Designing a minibinder for a Paraburkholderia surface-adhesin protein E-like domain-containing protein

The target is a surface-adhesin protein E-like domain-containing protein from Paraburkholderia.

Target sequence: MLKKWAICAALFATAAVAYADAKWEVVSQNPTATFYVDTESITRTGQTVNVWTKAVNSTPRIQSGDQIATAYGLDHFVFNCADKSGALVSFARFDQTGATIQSLARKKYEMEAVAPDTPMAILLHRVCQ

Starting binder sequence: MEKIISNYKYFPVKVIGDDGSEKTIEIPNDVFKEPPASKKELKEVLKKALKKLGIDSPSILRQVVRKFYYRFFLGGLSEFAQ

Predicted starting complex, target first:
């Protein structure tokens, strides 16, 4: 609901909309993780959609290339709904106490075609409806 | 603009070597001065890093690239990738 985002922003006169009104919807789950979309974070400018997501591990886990166990992560994705492309713009991963393990923010990124039947396609279909 | 922020000195990566054995390769964390913008850039950076470690195997490079691609380009969706 794009108008709900605008209403929340107007009520607070700040960017607090993302803080106070996150609404996590499960869009994928397996035995080791649950992946959520913040439906209140979905913003559309023309064919471009921005969204924040959360992945929560059922047990904190050291992933390949890591040395500290991740409990959950927050991601910012962008999609182009016309050509069905997407990119990860930024992310942060947190341990069980909420401390930041690693974060990445891209100043430059390349949109990549989203292949059918991939995890990225699940998110694309949810936000480009 | 933000960089990759990490307390690690190395990224440990498990691979299957050309002889079929399981090996762990330790990629120095400073190979990524900035987040790679694309898979092509990621591959170029990792190929150079592996060469410095004495590794010139296309199979090992492919495995390492796949794991960093999942990590840097899929975020939490990497938990759902094949």
């Amino acid at each position: 609901m794009l108008k709900k985002w605008a209403i929340c922003a107007a009520l607070f006169a700040t960017a607090a909309v993302a803080y106070a009104d996150a609404k996590w919807e499960v869009v994928s789950q397996n035995p080791t993780a649950t992946f959520y979309v913040d439906t209140e974070s979905i913003t559309r400018t023309g064919q471009t959609v921005n969204v924040w997501t959360k992945a929560v591990n059922s047990t904190p886990r050291i992933q390949s290339g890591d040395q500290i166990a991740t409990a959950y992560g927050l991601d910012h994705f962008v999609f182009n709904c016309a050509d069905k492309s997407g990119a990860l713009v930024s992310f942060a991963r947190f341990d069980q106490t909420g401390a930041t393990i690693q974060s990445l923010a891209r100043k430059k990124y390349e949109m990549e075609a989203v292949a059918p039947d991939t995890p990225m396609a699940i998110l694309l279909h949810r936000v480009c409806q | 603009m933000e960089k990759i922020i990490s307390n690690y000195k190395y990224f440990p990566v498990k691979v299957i070597g050309d002889d079929g054995s399981e090996k762990t390769i330790e990629i120095p964390n400073d190979v990524f001065k900035e987040p790679p913008a694309s898979k092509k850039e990621l591959k170029e950076v990792l190929k150079k890093a592996l060469k410095k470690l004495g590794i010139d195997s296309p199979s090992i490079l492919r495995q390492v690239v796949r794991k960093f691609y999942y990590r840097f380009f899929l975020g939490g969706l990497s938990e759902f990738a094949q």

All structures here are predicted, and every verdict on binding comes from computed assessments of their interfaces, not from measurement.

Q: What happens when the binder takes L to I at position 74 and L to Q at position 77?

A: The mutant comes out far behind the start in the prediction. Binder L77 lies against target F35, F77, P119 and M120, while L74 only grazes the target. A polar glutamine probably suits that greasy patch poorly, but the mutant cannot be docked reliably, and neither edit is tested alone.

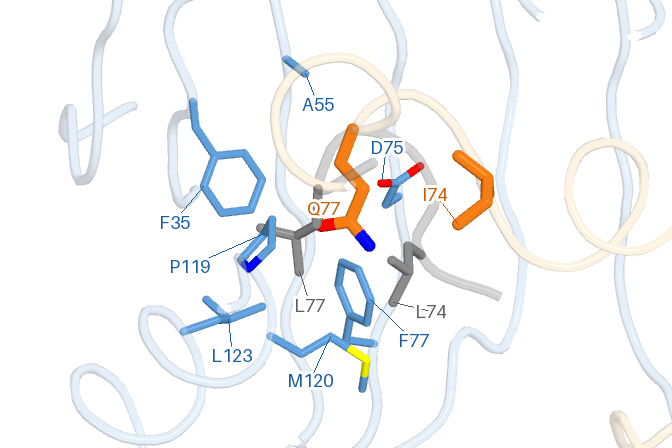
The edits at positions 74 and 77 near target F35, F77 and M120, with old side chains gray, new ones orange and target residues blue. Throughout, dashed lines are the polar contacts of just the one model drawn; the text counts only contacts that most of the models share.

Q: What about E to D at position 2 with Y to R at position 69?

A: Predicted binding is essentially unchanged, so the start stays. Binder D2 rests against target R106 and K107 and hydrogen-bonds to the K107 backbone, and the neighboring binder backbone gains bonds to target A105 and I101. Position 69 loses its hydrogen bond to target E112, which may offset those gains.

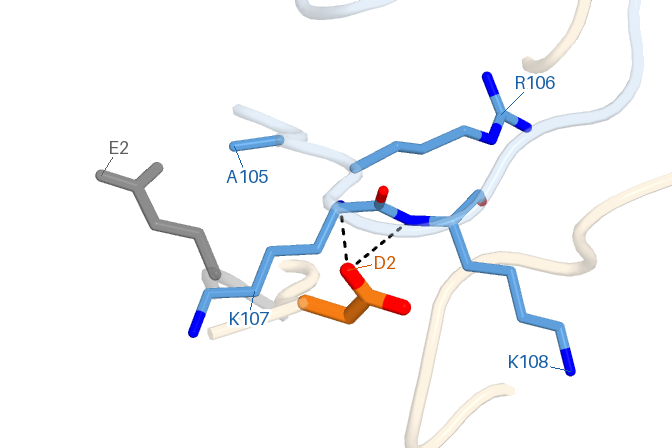
E to D at position 2, near target R106 and K107, with the old binder overlaid on the new pose.

Q: How does K to E at position 3 fare with F to Q at position 73?

A: The pair is predicted to impair binding severely. Binder K3 has little contact to lose, whereas the F73 ring lies against target R106, a favorable partner for aromatics. Losing the ring is a plausible cause, though the new pose is too uncertain to show it.

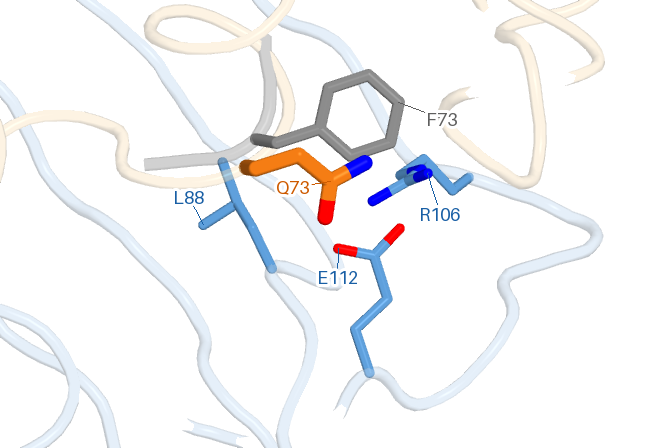
F to Q at position 73, near target L88, R106 and E112.

Q: And E to S at position 2 with F to L at position 11?

A: This mutant comes out ahead in the prediction and becomes the best design so far, carrying both edits forward. Binder E2 only brushes target A105, but S2 hydrogen-bonds to the backbone of target K107, and binder K3 gains a backbone bond with target A105. L11 covers target G65 as F11 does. Closer pairing along the binder's first strand may explain the gain.

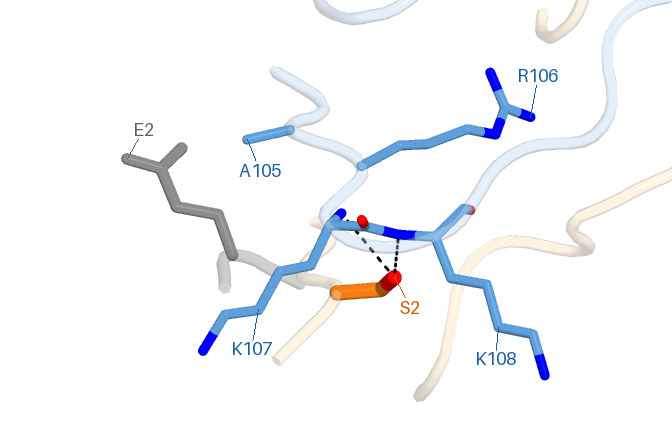
E to S at position 2, near target A105 and K107, with the old binder overlaid on the new pose.

Q: What follows from Y to F at position 8 and R to L at position 71?

A: The prediction stays level, and neither edit is kept. Binder F8 preserves the ring's contacts with target D66, Q67, I68 and I101. L71 gives up a salt bridge to target D66 and hydrogen bonds to S64, G65 and Q102, but also removes a positive charge near target R93. Those effects may cancel.

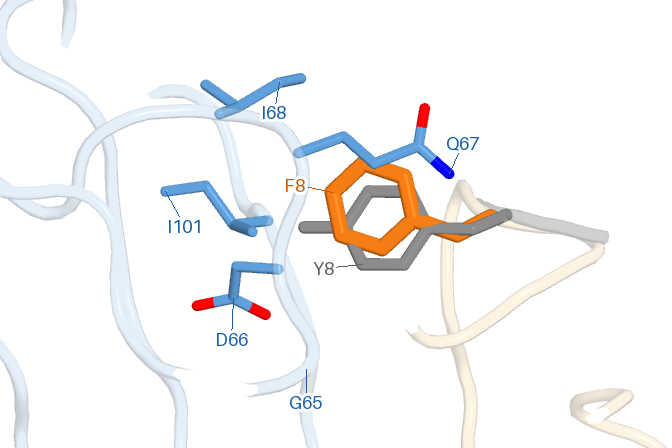
Y to F at position 8, near target D66, Q67, I68 and I101.

Q: Suppose we make R to K at position 71 and F to L at position 73?

A: The mutant falls behind the best design so far in the prediction. Binder K71 still reaches target D66 and Q102, though it loses the bonds to the S64 and G65 backbone. L73 scarcely reaches target R106, suggesting that a hydrophobic side chain alone cannot replace the ring.

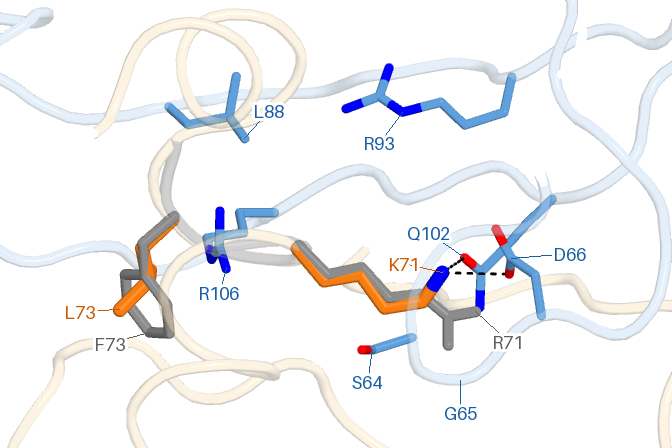
R to K at position 71 and F to L at position 73, near target D66, Q102 and R106.

Q: At the same sites, what of R to F at position 71 and F to Y at position 73?

A: Predicted binding drops sharply. Binder Y73 still lies against target R106. F71 trades its polar bonds for contact with target F91, R93 and Q102, while binder F72 loses its hold on F91. Since leucine at 71 is tolerated, the trouble may be a bulky ring displacing its neighbor.

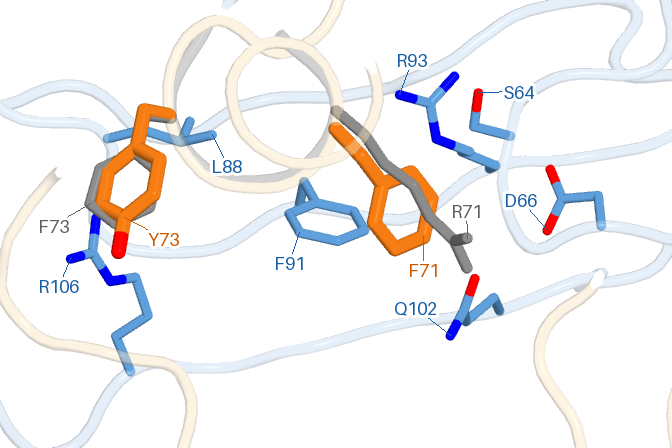
R to F at position 71 and F to Y at position 73, near target F91, R93 and R106.

Q: Where does F to Q at position 73 lead with S to H at position 78?

A: It leaves the mutant far behind in the prediction. Binder H78 gains a hydrogen bond to target Q63, but Q73 only skims target R106, and binder F72 again separates from target F91. Both mutants with Q73 fare badly, which points toward the missing ring.

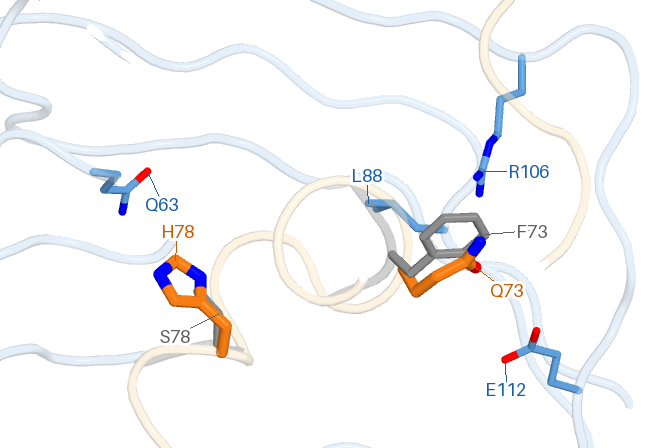
F to Q at position 73 and S to H at position 78, near target Q63 and R106.

Q: What do P to D at position 12 and F to A at position 72 do?

A: They are predicted to impair binding greatly. Binder D12 keeps the backbone bond with target G65 and hydrogen-bonds to Q67. A72 retains its backbone bond to target R106 but cannot cover F91 and L104 as the ring does. That uncovered hydrophobic surface is the likelier cost.

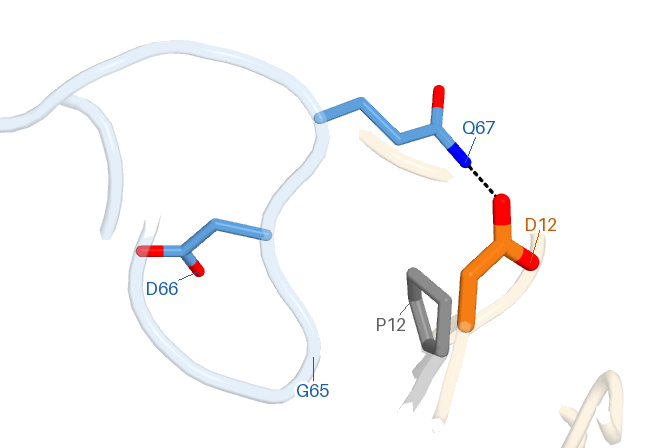
P to D at position 12, near target G65, D66 and Q67.

Q: How about S to Q at position 2 and G to H at position 75?

A: The prediction puts this mutant far behind. Binder G75 makes little contact, while H75 hydrogen-bonds to target D75 and R93 and touches F91. However, Q2 loses the bond to target K107, and the binder's first strand loses contacts with target S103, L104 and A105. Either the longer glutamine or crowding by histidine could be responsible.

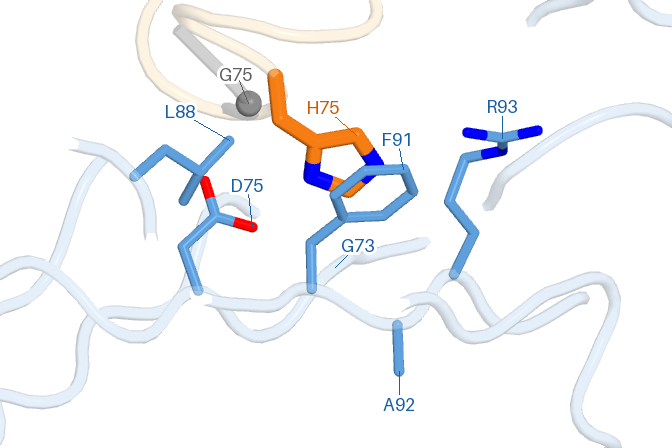
G to H at position 75, near target D75, F91 and R93.

Q: What comes of F to Y at position 73 with E to A at position 79?

A: Predicted binding holds steady, and the edits are dropped. Binder Y73 keeps a ring against target R106. A79 retains the backbone bond to target N30 but loses the salt bridge to R61 and the contacts with Q63 and A33, so these appear dispensable. Tolerance of Y73 here also casts suspicion on F71 in the earlier pair.

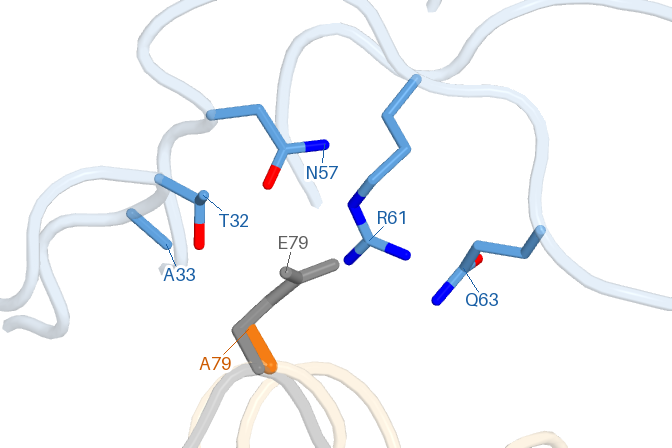
E to A at position 79, near target A33, R61 and Q63.

Q: And L to I at position 11 with E to D at position 79?

A: This pair is predicted to impair binding. Binder D79 keeps the salt bridge to target R61 but misses Q63, and I11 largely withdraws from target G65. Binder residues 2 to 4 also lose contacts. Since alanine at 79 is tolerated, the lost bond to Q63 is an unlikely explanation, and position 11 may matter more.

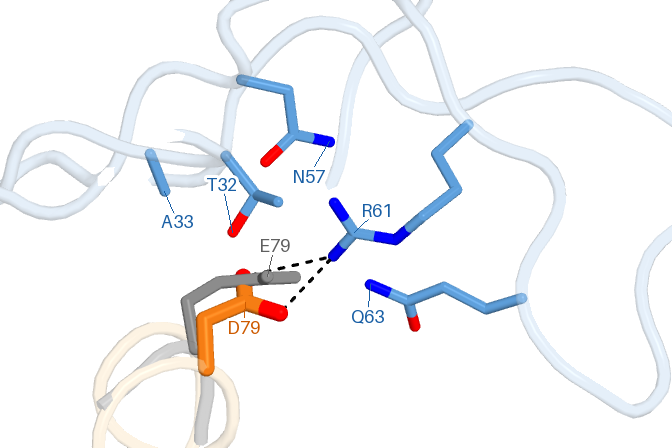
E to D at position 79, near target A33, R61 and Q63.

Q: What is the effect of I to Y at position 5 and F to H at position 80?

A: The mutant comes out behind in the prediction. Binder Y5 touches target Q102 but loses the backbone bond with S103. F80 spreads over target S28 to N30, A33 to F35, and P119, whereas H80 covers less and hydrogen-bonds to S28 and N30. Poorer strand pairing or a more polar ring could each account for the loss.

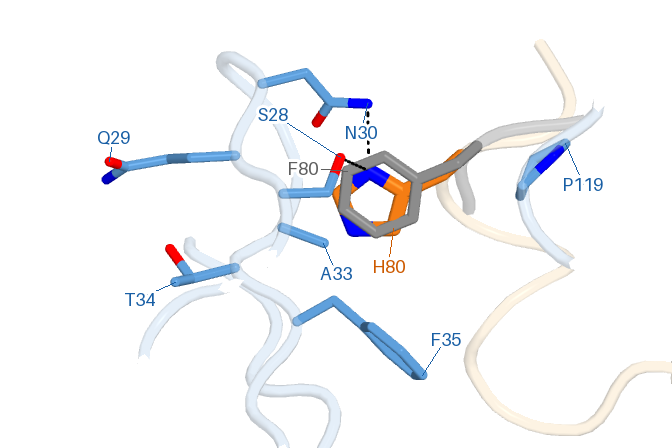
F to H at position 80, near target S28, N30, F35 and P119.

Q: What if we make A to G at position 37 and F to L at position 80?

A: Binding is predicted to weaken. Binder G37 preserves the backbone bond with target E110, though glycine may loosen the loop. L80 reaches target S28, F35 and P119 but leaves the rest of the ring's footprint. The pair cannot tell us which change matters.

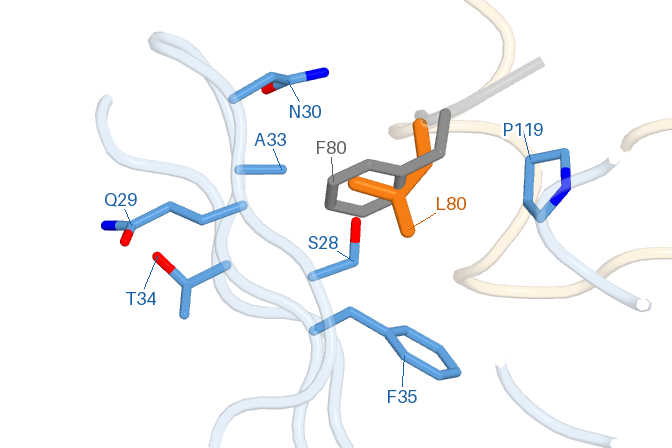
F to L at position 80, near target S28, F35 and P119.

Q: How do P to Y at position 12 and A to S at position 81 compare?

A: They make no real difference in the prediction and are not kept. Binder Y12 maintains the backbone bond with target G65 and the contact with Q67, while position 81 remains at the fringe of target P119. Position 12 seems to work mainly through its backbone.

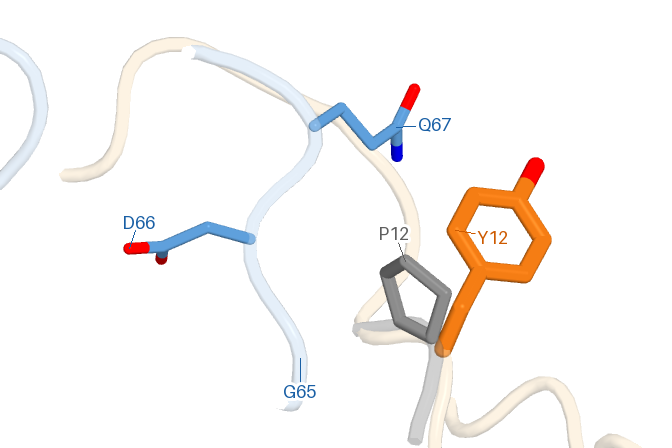
P to Y at position 12, near target G65 and Q67.

Q: What happens with I to K at position 5 and R to K at position 71?

A: They are predicted to improve binding, and both enter the best design so far. Binder K5 keeps the backbone bond with target S103, K71 keeps the salt bridge to target D66, and binder P35 gains contact with target R106. Other bonds are lost, so the contacts do not clearly explain the gain. Still, it suggests L73 was the burden in the earlier mutant with K71.

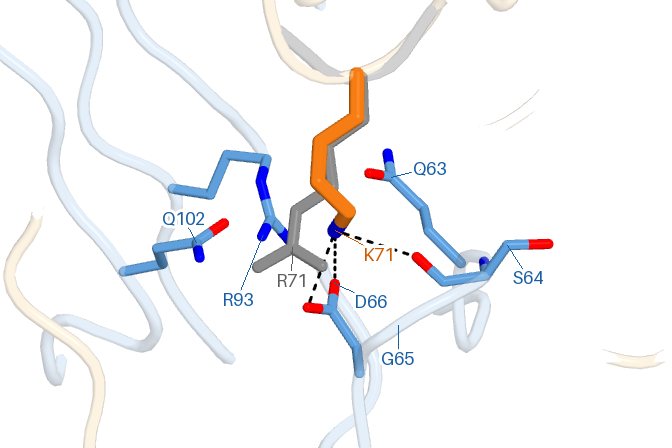
R to K at position 71, near target S64, D66 and R93.

Q: What about K to E at position 3 with I to F at position 4?

A: The mutant pulls ahead in the prediction, and both edits carry forward. Binder E3 keeps the backbone bond with target A105, while F4 extends the contact from target L104 to Q102. Binder S6 gains a hydrogen bond to target Q102, and N7 bonds to the T100 and I101 backbone. The larger ring may help seat the strand. E3's presence here further implicates Q73 in their earlier pairing.

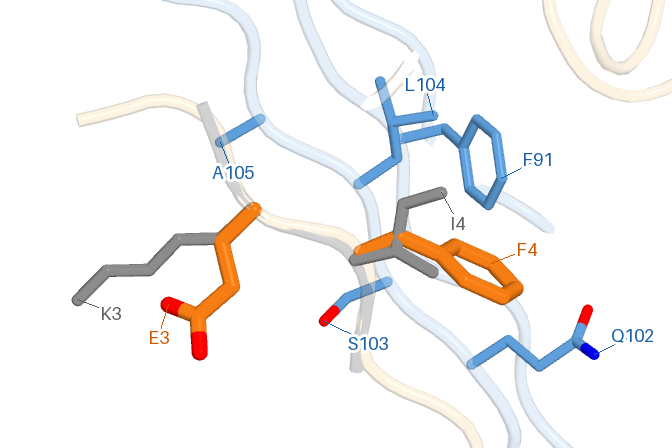
K to E at position 3 and I to F at position 4, near target Q102, L104 and A105.

Q: Where do S to A at position 2 and F to I at position 80 leave us?

A: About even in the prediction, so neither is adopted. Binder A2 exchanges hydrogen bonds to the target K107 and K108 backbone for contact with R106 and K107. I80 rests only on target A33 and F35. The full footprint of F80 therefore seems unnecessary, at least in this design.

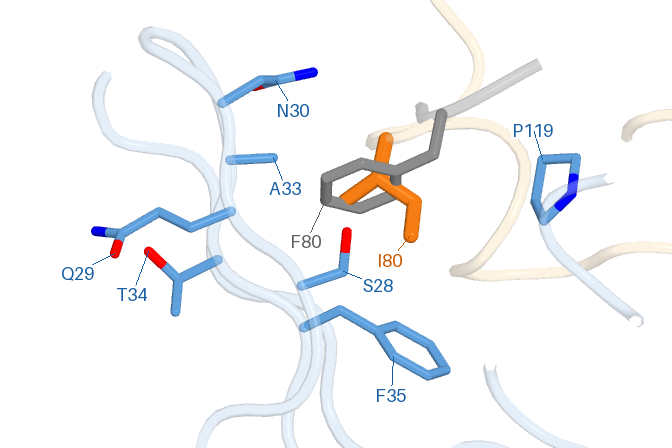
F to I at position 80, near target A33 and F35.

Q: What do E to F at position 3 and E to L at position 79 bring?

A: No appreciable change is predicted, and the edits are set aside. Binder F3 keeps its backbone bond and adds contact with target S103, L104 and A105. L79 keeps its contacts with target N30 and A33 but loses R61 and Q63. Again, the charge at 79 looks optional.

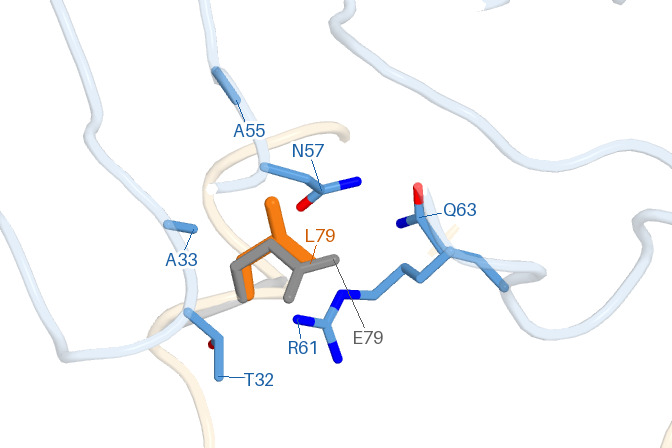
E to L at position 79, near target A33, R61 and Q63.

The best design overall carries S2, E3, F4, K5, L11 and K71. It comes out far ahead of the start in the prediction, with a confidently modelled interface.

Final binder sequence: MSEFKSNYKYLPVKVIGDDGSEKTIEIPNDVFKEPPASKKELKEVLKKALKKLGIDSPSILRQVVRKFYYKFFLGGLSEFAQ

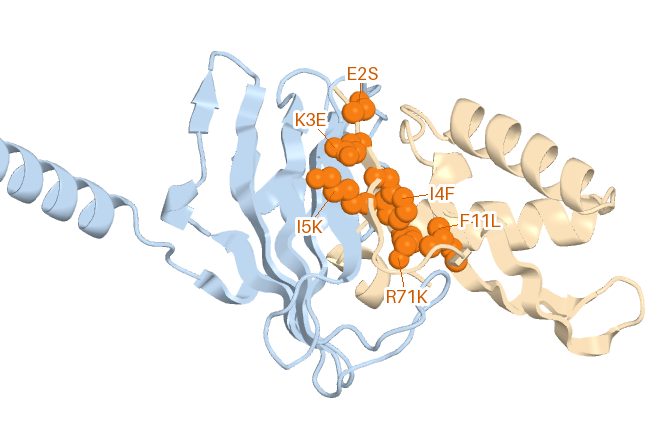
The whole final complex, with the target pale blue, the binder pale orange and the changed side chains as orange spheres.

So what does this target want? The predictions favor a binder whose residues 2 to 7 run along target T100 to K108, held largely by backbone hydrogen bonds. The favored version has a small residue at 2 and phenylalanine at 4 against target Q102 and L104, while position 3 accepts varied side chains. An aromatic at binder 8, leucine at 11 and the backbone of 12 hold the target loop from G65 to I68.

The predictions also favor a hydrophobic anchor: binder F72 against target F91 and L104, phenylalanine or tyrosine at 73 against target R106, and L77 against target F35, F77, P119 and M120. Phenylalanine or isoleucine serves at binder 80, and lysine at 71 pairs with target D66, although the salt bridges at 71 and 79 appear expendable.

With the caution that every edit comes in a pair, the predictions argue against shrinking F72, removing the ring at 73, making 77 polar, or placing a bulky ring at 71 or 75. Extra hydrogen bonds do not rescue the mutants that disturb this anchor.